Interviewer: The landmark of this site is the serine where phosphopantetheine attaches. The target is a phosphopantetheine attachment site from Micromonosporaceae: MSVDVAALQKEAIEWVREWNEDDLPVELDADTPLLAKGLLDSMGMVAFVSFLEERFDLRFDFTSFVPGPNASIRTLLDHCLGR

The starting design is an 80-residue minibinder: SLEEKVEVIDEKGDAFLKEVVKEHPNDSLEEWKSYAKDVFDGLREEYKDDEELEEALVEIESLYHDILYMLKTIHWDQNN

Modelled complex:
């Protein structure tokens, strides 16, 4: 089953924009650090990971990947897709 | 420079996250935060003469608390 990574990234970007009510502290793209740049707090990150897992039928494996403050939409999706 | 010091802090923080997940997987979030405090207390002592960095370390430790919360919350209930 093919996965359109760009479409997944776009949908994830829209989710983060909605979380911030389009009031972003910095420009948001797939590479923008989510925690370090203030786009998400702890509750926002939990909600975002839950959204990714449910919406895209993905599962994060934190035993092999521990996101730091600079984790981005791209790094999170790449981990889930085995990339 | 500040950027170089932040890189050192990021490296120590990353190593801490990997260690806590590997060596203390069943400890509570409060225990994880206590281990983080030990790490960041050492960093604050190392950089105590850098007032700007001392303020930043409070914010940086808060980012690591956010990460610990996420790690402990998302799948931990499944592990009993």
């Amino acid at each position: 089953m093919s996965v359109d990574v760009a479409a997944l990234q776009k949908e994830a970007i829209e989710w983060v924009r909605e979380w911030n009510e389009d009031d972003l502290p910095v420009e948001l793209d797939a590479d923008t650090p989510l925690l370090a740049k203030g786009l998400l707090d702890s509750m926002g990150m939990v909600a975002f990971v839950s959204f990714l897992e449910e919406r895209f039928d993905l599962r994060f494996d934190f035993t092999s990947f521990v996101p730091g403050p600079n984790a981005s939409i791209r790094t999170l999706l790449d981990h889930c897709l085995g990339r | 420079s500040l950027e170089e010091k932040v890189e050192v802090i990021d490296e120590k923080g990353d190593a801490f996250l990997k260690e806590v997940v590997k060596e203390h997987p069943n400890d509570s979030l409060e225990e994880w935060k206590s281990y983080a405090k030990d790490v960041f207390d050492g960093l604050r002592e190392e950089y105590k003469d850098d007032e700007e960095l001392e303020e930043a370390l409070v914010e940086i430790e808060s980012l690591y608390h956010d990460i610990l919360y996420m790690l402990k919350t998302i799948h931990w209930d499944q592990n009993n």

What kind of evidence do we have?

Designer: Every structure and binding effect here is predicted by computation, with nothing measured in a laboratory. Each design is built from the current lead and compared with it, beginning with the starting sequence.

Interviewer: Is D66Y, in binder helix 3, beneficial, detrimental or neutral?

Designer: Detrimental, in the prediction. Binder Asp66 rests against target Ser42, that landmark serine, whereas the tyrosine variant has no reliable placement. The ring may be too bulky here.

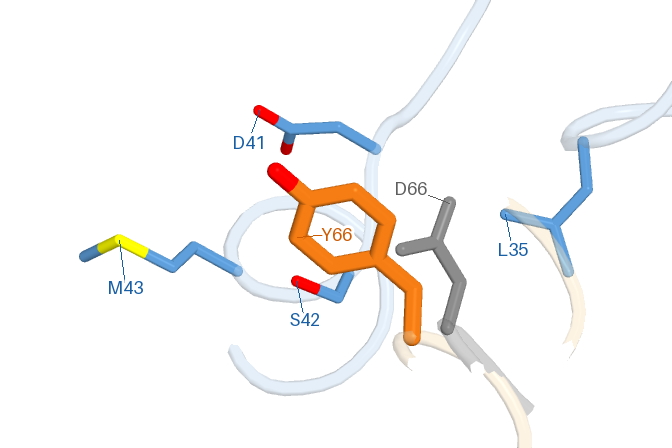
D66Y is overlaid on the earlier pose, with the old side chain gray, the new one orange, and target Leu35, Asp41, Ser42 and Met43 blue. Only one of the repeated predictions is pictured each time, with dashes for its possible hydrogen bonds; the description keeps to bonds found in a majority of the models.

Interviewer: After L71R, does binding go down?

Designer: Yes, predicted binding drops. Leu71, in binder helix 3, lies against target Phe62 and Val66. With arginine the complex is uncertain, plausibly because a charge suits this oily patch poorly.

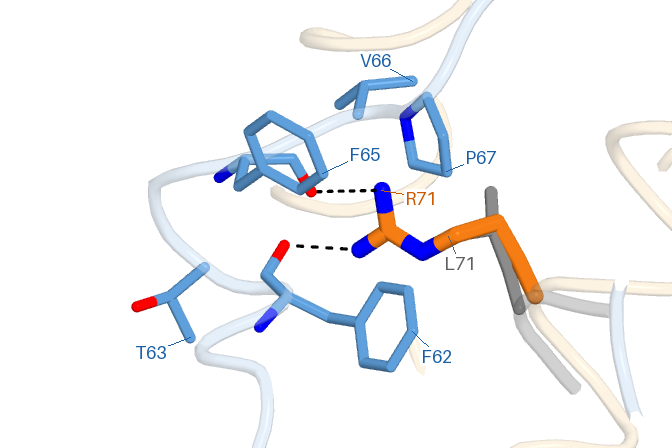
L71R is shown with target Phe62, Phe65, Val66 and Pro67.

Interviewer: With Y64Q, is binding increased, decreased or unchanged?

Designer: Decreased, as modelled. Tyr64, also in binder helix 3, meets target Pro69, and glutamine yields no dependable arrangement. Aromatic rings often stack well on proline, which an amide probably cannot match.

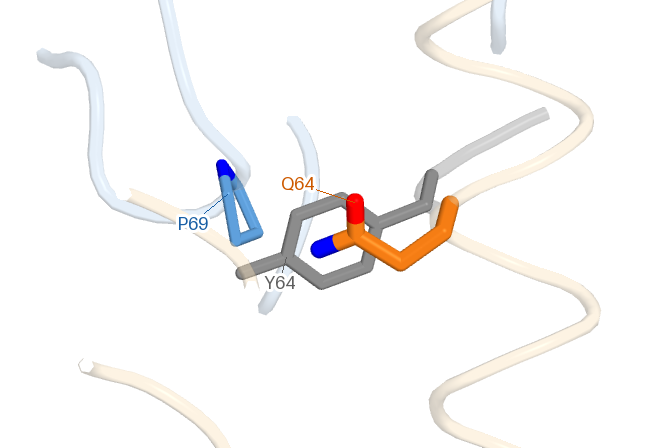
Y64Q appears beside target Pro69.

Interviewer: Which label fits Y64L?

Designer: Detrimental, by prediction, and again the binder cannot be placed with confidence. Leucine is hydrophobic, so target Pro69 seems to need something more, perhaps a flat ring.

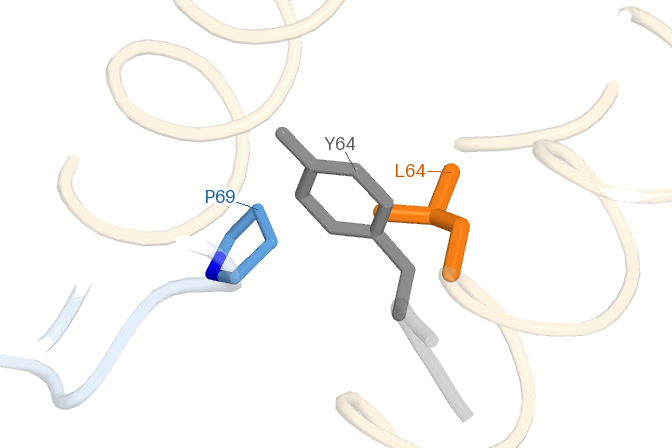
Y64L appears beside target Pro69.

Interviewer: Does I67V lower binding?

Designer: No, computed binding rises, making this the current lead. In binder helix 3, Ile67 touches target Leu35, Gly68 and Pro69; valine keeps the latter two. Binder Lys18 gains target Val66, while binder Met70 loses target Pro67. A smaller side chain may let the helix settle better against this loop.

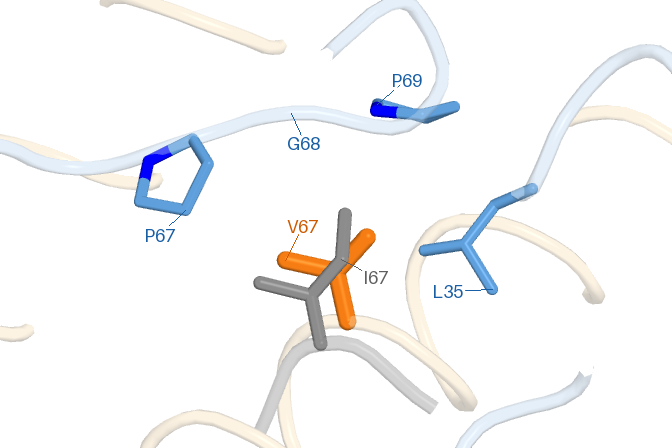
I67V is shown among target Leu35, Pro67, Gly68 and Pro69.

Interviewer: How do you classify binding after L17G?

Designer: Decreased, in the prediction. Leu17 reaches from binder helix 1 to target Val66, and with glycine no trustworthy pose emerges. Glycine removes that side chain and may also loosen the helix.

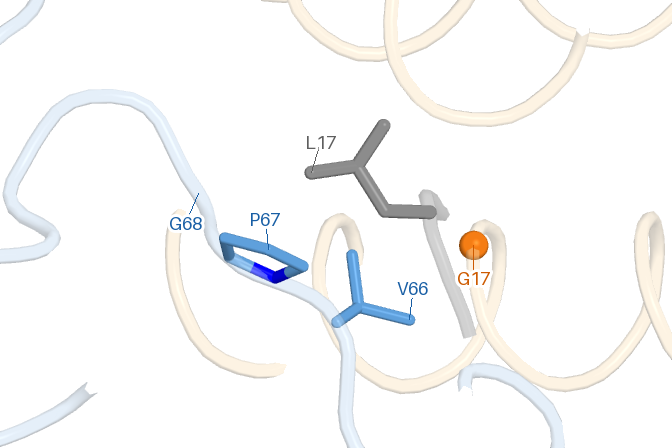
L17G is shown near target Val66, Pro67 and Gly68.

Interviewer: What label goes on K18I/D66M?

Designer: Strongly detrimental, as predicted. In the current lead, binder Lys18 touches target Val66 and binder Asp66 touches target Ser42. The variant has no reliable pose to explain the loss, and neither substitution can be blamed alone.

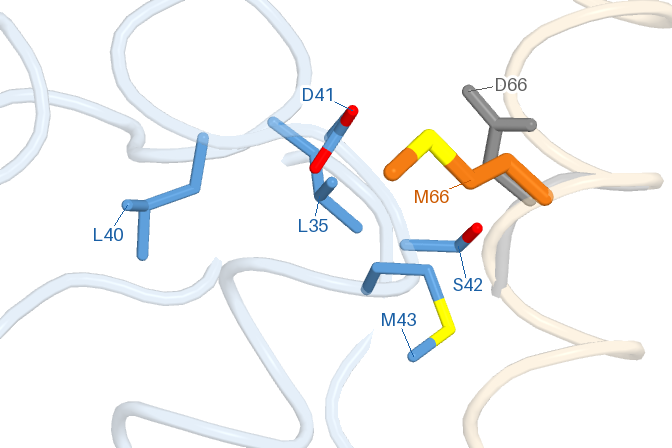
D66M is overlaid on the earlier pose near target Leu40, Asp41, Ser42 and Met43.

Interviewer: Does binding fall with Y69F?

Designer: No, it is predicted to stay about level. From binder helix 3, either ring lies against target Ser42 and Met43, so the hydroxyl seems dispensable. The current lead keeps tyrosine.

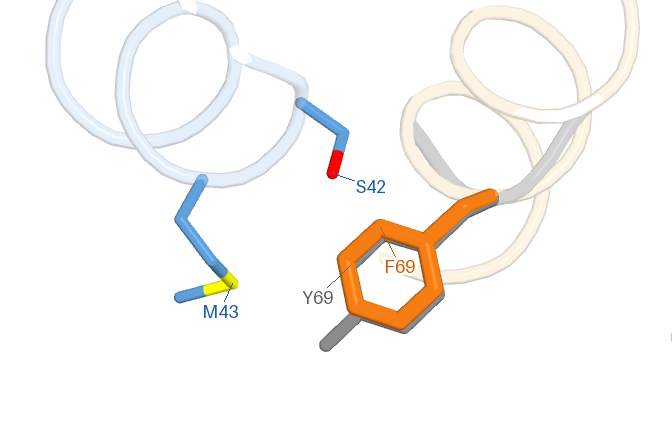
Y69F is shown with target Ser42 and Met43.

Interviewer: Classify binding for T73V/I74L.

Designer: Increased, by computation, and both substitutions carry forward. These helix 3 positions keep their partners: binder residue 73 meets target Val46, and binder residue 74 meets target Val46, Val49 and Phe62. Elsewhere, binder Leu63 gains target Leu35, binder Met70 trades target Val46 for Leu35 and Ser42, and binder Leu17 loses target Val66. Replacing a hydroxyl with a methyl may suit this nonpolar surface, as may leucine's different branching, but their effects cannot be separated.

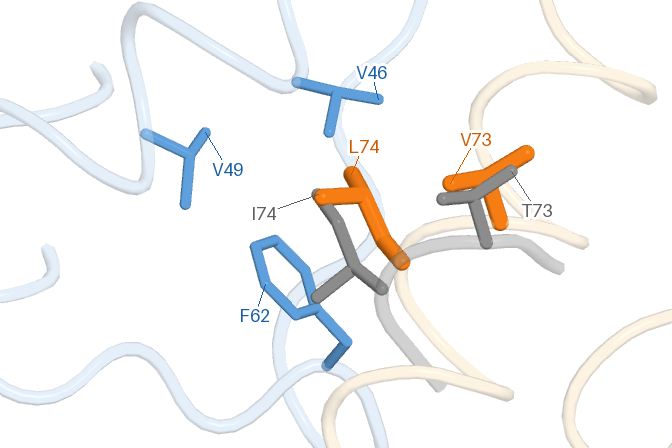
T73V/I74L is shown against target Val46, Val49 and Phe62.

Interviewer: Is D77R beneficial, detrimental or neutral?

Designer: Strongly beneficial in the prediction, so it joins the current lead. Asp77, in binder helix 3, only grazes target Val46, whereas arginine hydrogen-bonds to target Ser50. Its reach probably helps, as may its positive charge near target Glu53. In binder helix 1, Asp10 gains a hydrogen bond to target Asn70, Leu17 regains target Val66, and Val21 meets target Phe62. Binder Met70 loses target Leu35, Ser42 and Pro67.

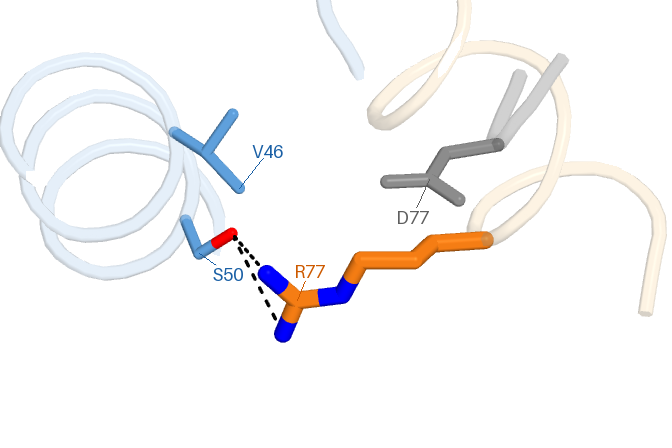
D77R is shown with target Val46 and Ser50.

Interviewer: After D10E/K18F, does binding go down?

Designer: No, modelled binding holds roughly steady, and neither substitution is kept. Binder Glu10 preserves the hydrogen bond to target Asn70, while binder Phe18 lies against target Thr63 and Ser64 instead of Val66.

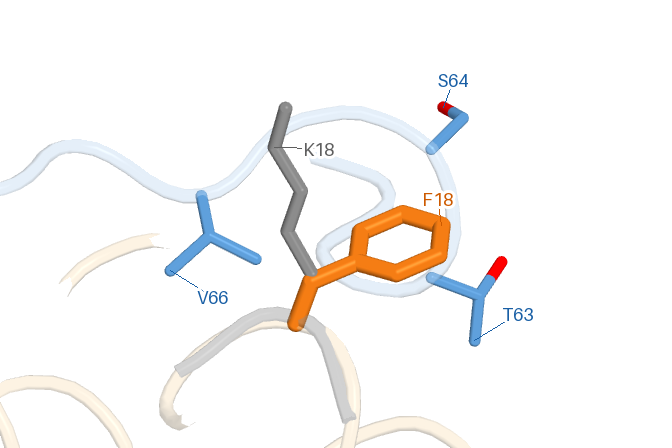
K18F is shown near target Thr63, Ser64 and Val66.

Interviewer: Is binding increased, decreased or unchanged with V67A/Q78N?

Designer: Increased, as computed, and this becomes the current lead. Binder Ala67 keeps target Pro69 but gives up Gly68. Near the end of binder helix 3, Gln78 hydrogen-bonds to target Glu53 and leans on target Arg59. The shorter asparagine still leans there, but hydrogen-bonds to target Arg59 and the Phe60 backbone instead. The backbone of binder Asp66 also gains a hydrogen bond to target Ser42, and binder Met70 and Leu71 reach target Pro67. The helix may sit more snugly, through either substitution or both.

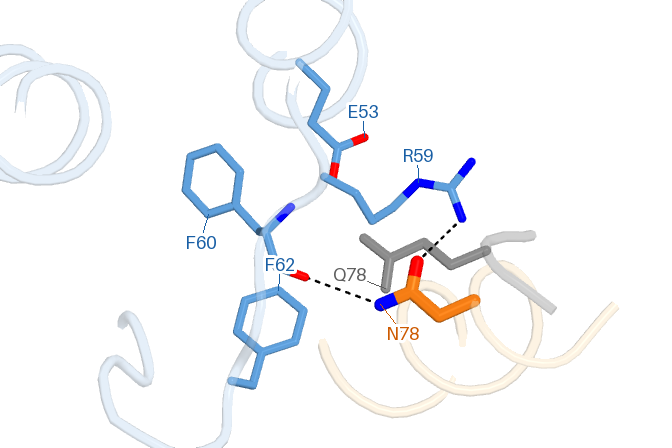
Q78N is shown with target Glu53, Arg59, Phe60 and Phe62.

Interviewer: Choose a label for N78E.

Designer: Detrimental, by prediction. Binder Glu78 loses asparagine's hydrogen bonds and merely brushes target Phe60. Although target Arg59 offers an opposite charge, no salt bridge appears, suggesting that a short amide fits better.

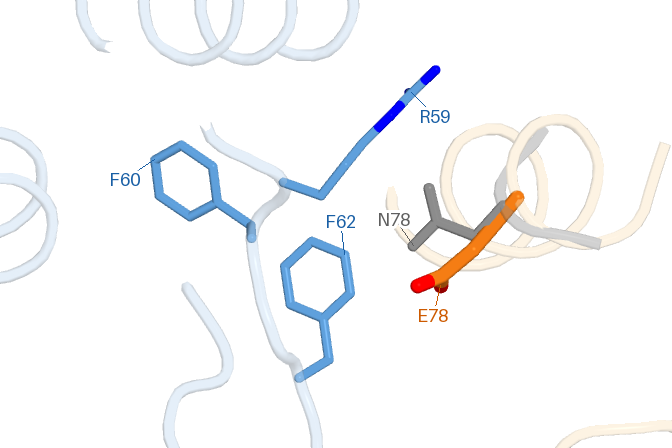
N78E is shown with target Arg59, Phe60 and Phe62.

Interviewer: Does L17M/Y64L reduce binding?

Designer: Yes, predicted binding falls. Binder Leu17 now only skims the target loop from Val66 to Pro69, and methionine makes fuller contact with Val66 and Gly68 there. However, binder Leu64 scarcely reaches target Pro69. Binder Ala67 gains target Gly68, and binder Leu71 loses target Pro67. The missing ring is a likely cause, since Y64L alone also fares worse.

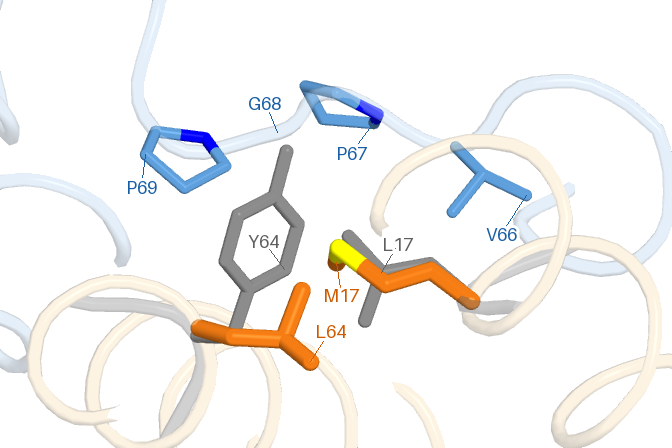
L17M/Y64L is shown along target Val66, Pro67, Gly68 and Pro69.

Interviewer: How do you classify binding with Y69E?

Designer: Essentially unchanged, as modelled, so tyrosine stays. Binder Glu69 exchanges the ring's contacts with target Ser42 and Met43 for a hydrogen bond to that serine, perhaps an even trade.

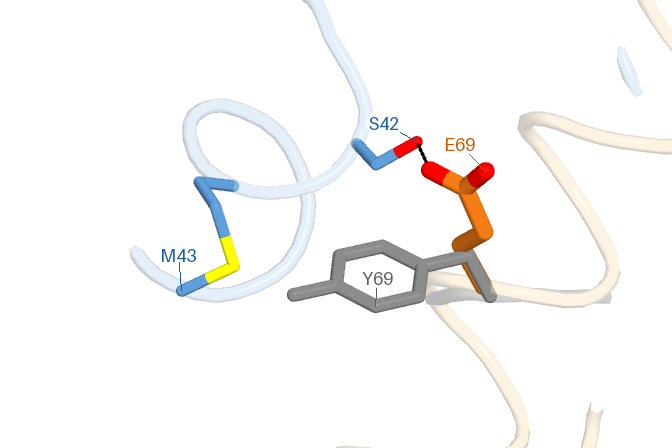
Y69E appears beside target Ser42 and Met43.

Interviewer: Which label fits Y69I?

Designer: Neutral, in the prediction, and it is not kept. Binder Ile69 touches target Ser42 but loses Met43, suggesting that the methionine contact matters little.

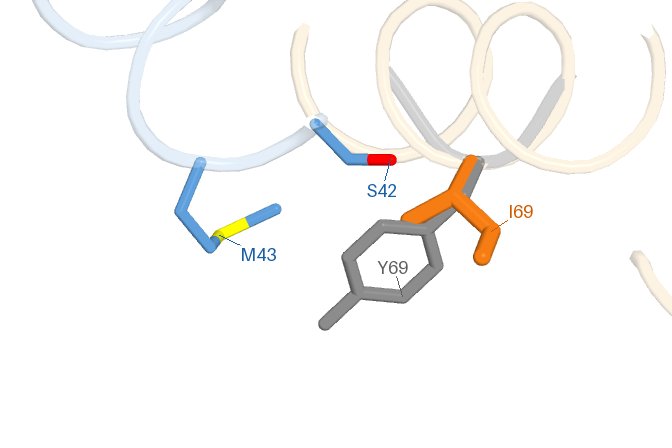
Y69I appears beside target Ser42 and Met43.

Interviewer: Which design ranks highest overall?

Designer: The one carrying I67A/T73V/I74L/D77R/Q78N, predicted to bind far better than the start, with a confidently modelled interface: SLEEKVEVIDEKGDAFLKEVVKEHPNDSLEEWKSYAKDVFDGLREEYKDDEELEEALVEIESLYHDALYMLKVLHWRNNN

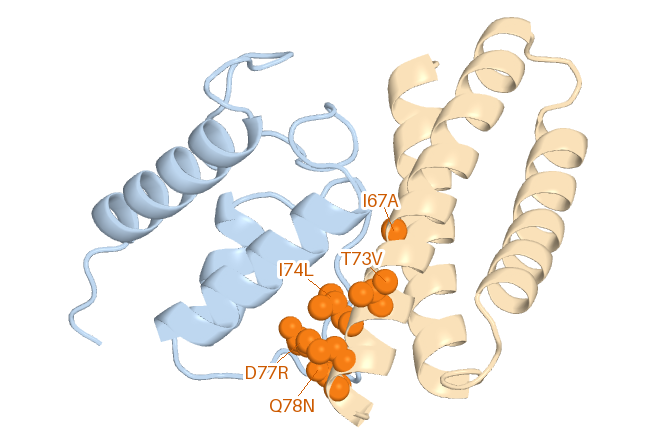
The whole final complex shows the target in pale blue and the binder in pale orange, with side chains that differ from the start as orange spheres.

Interviewer: What does this target want from a binder?

Designer: The predictions favor a helix with a nonpolar face. Binder Met70, Leu71, Val73 and Leu74 cover the target patch formed by Met45, Val46, Val49, Phe62, Val66 and Pro67. Beside target Pro69, they favor tyrosine at binder position 64 and a small side chain at 67. Polar contacts border this core: binder Arg77 hydrogen-bonds to target Ser50 and forms a salt bridge with target Glu53, despite the like charge of target Arg59 nearby. Binder Asn78 engages that arginine and the target Phe60 backbone, while an acid at binder position 10 reaches target Asn70.

On the binder, position 69 tolerates aromatic, aliphatic and acidic side chains. The predictions argue for keeping Asp66, and against tyrosine there, arginine at 71, glycine at 17, glutamate at 78, or losing the ring at 64.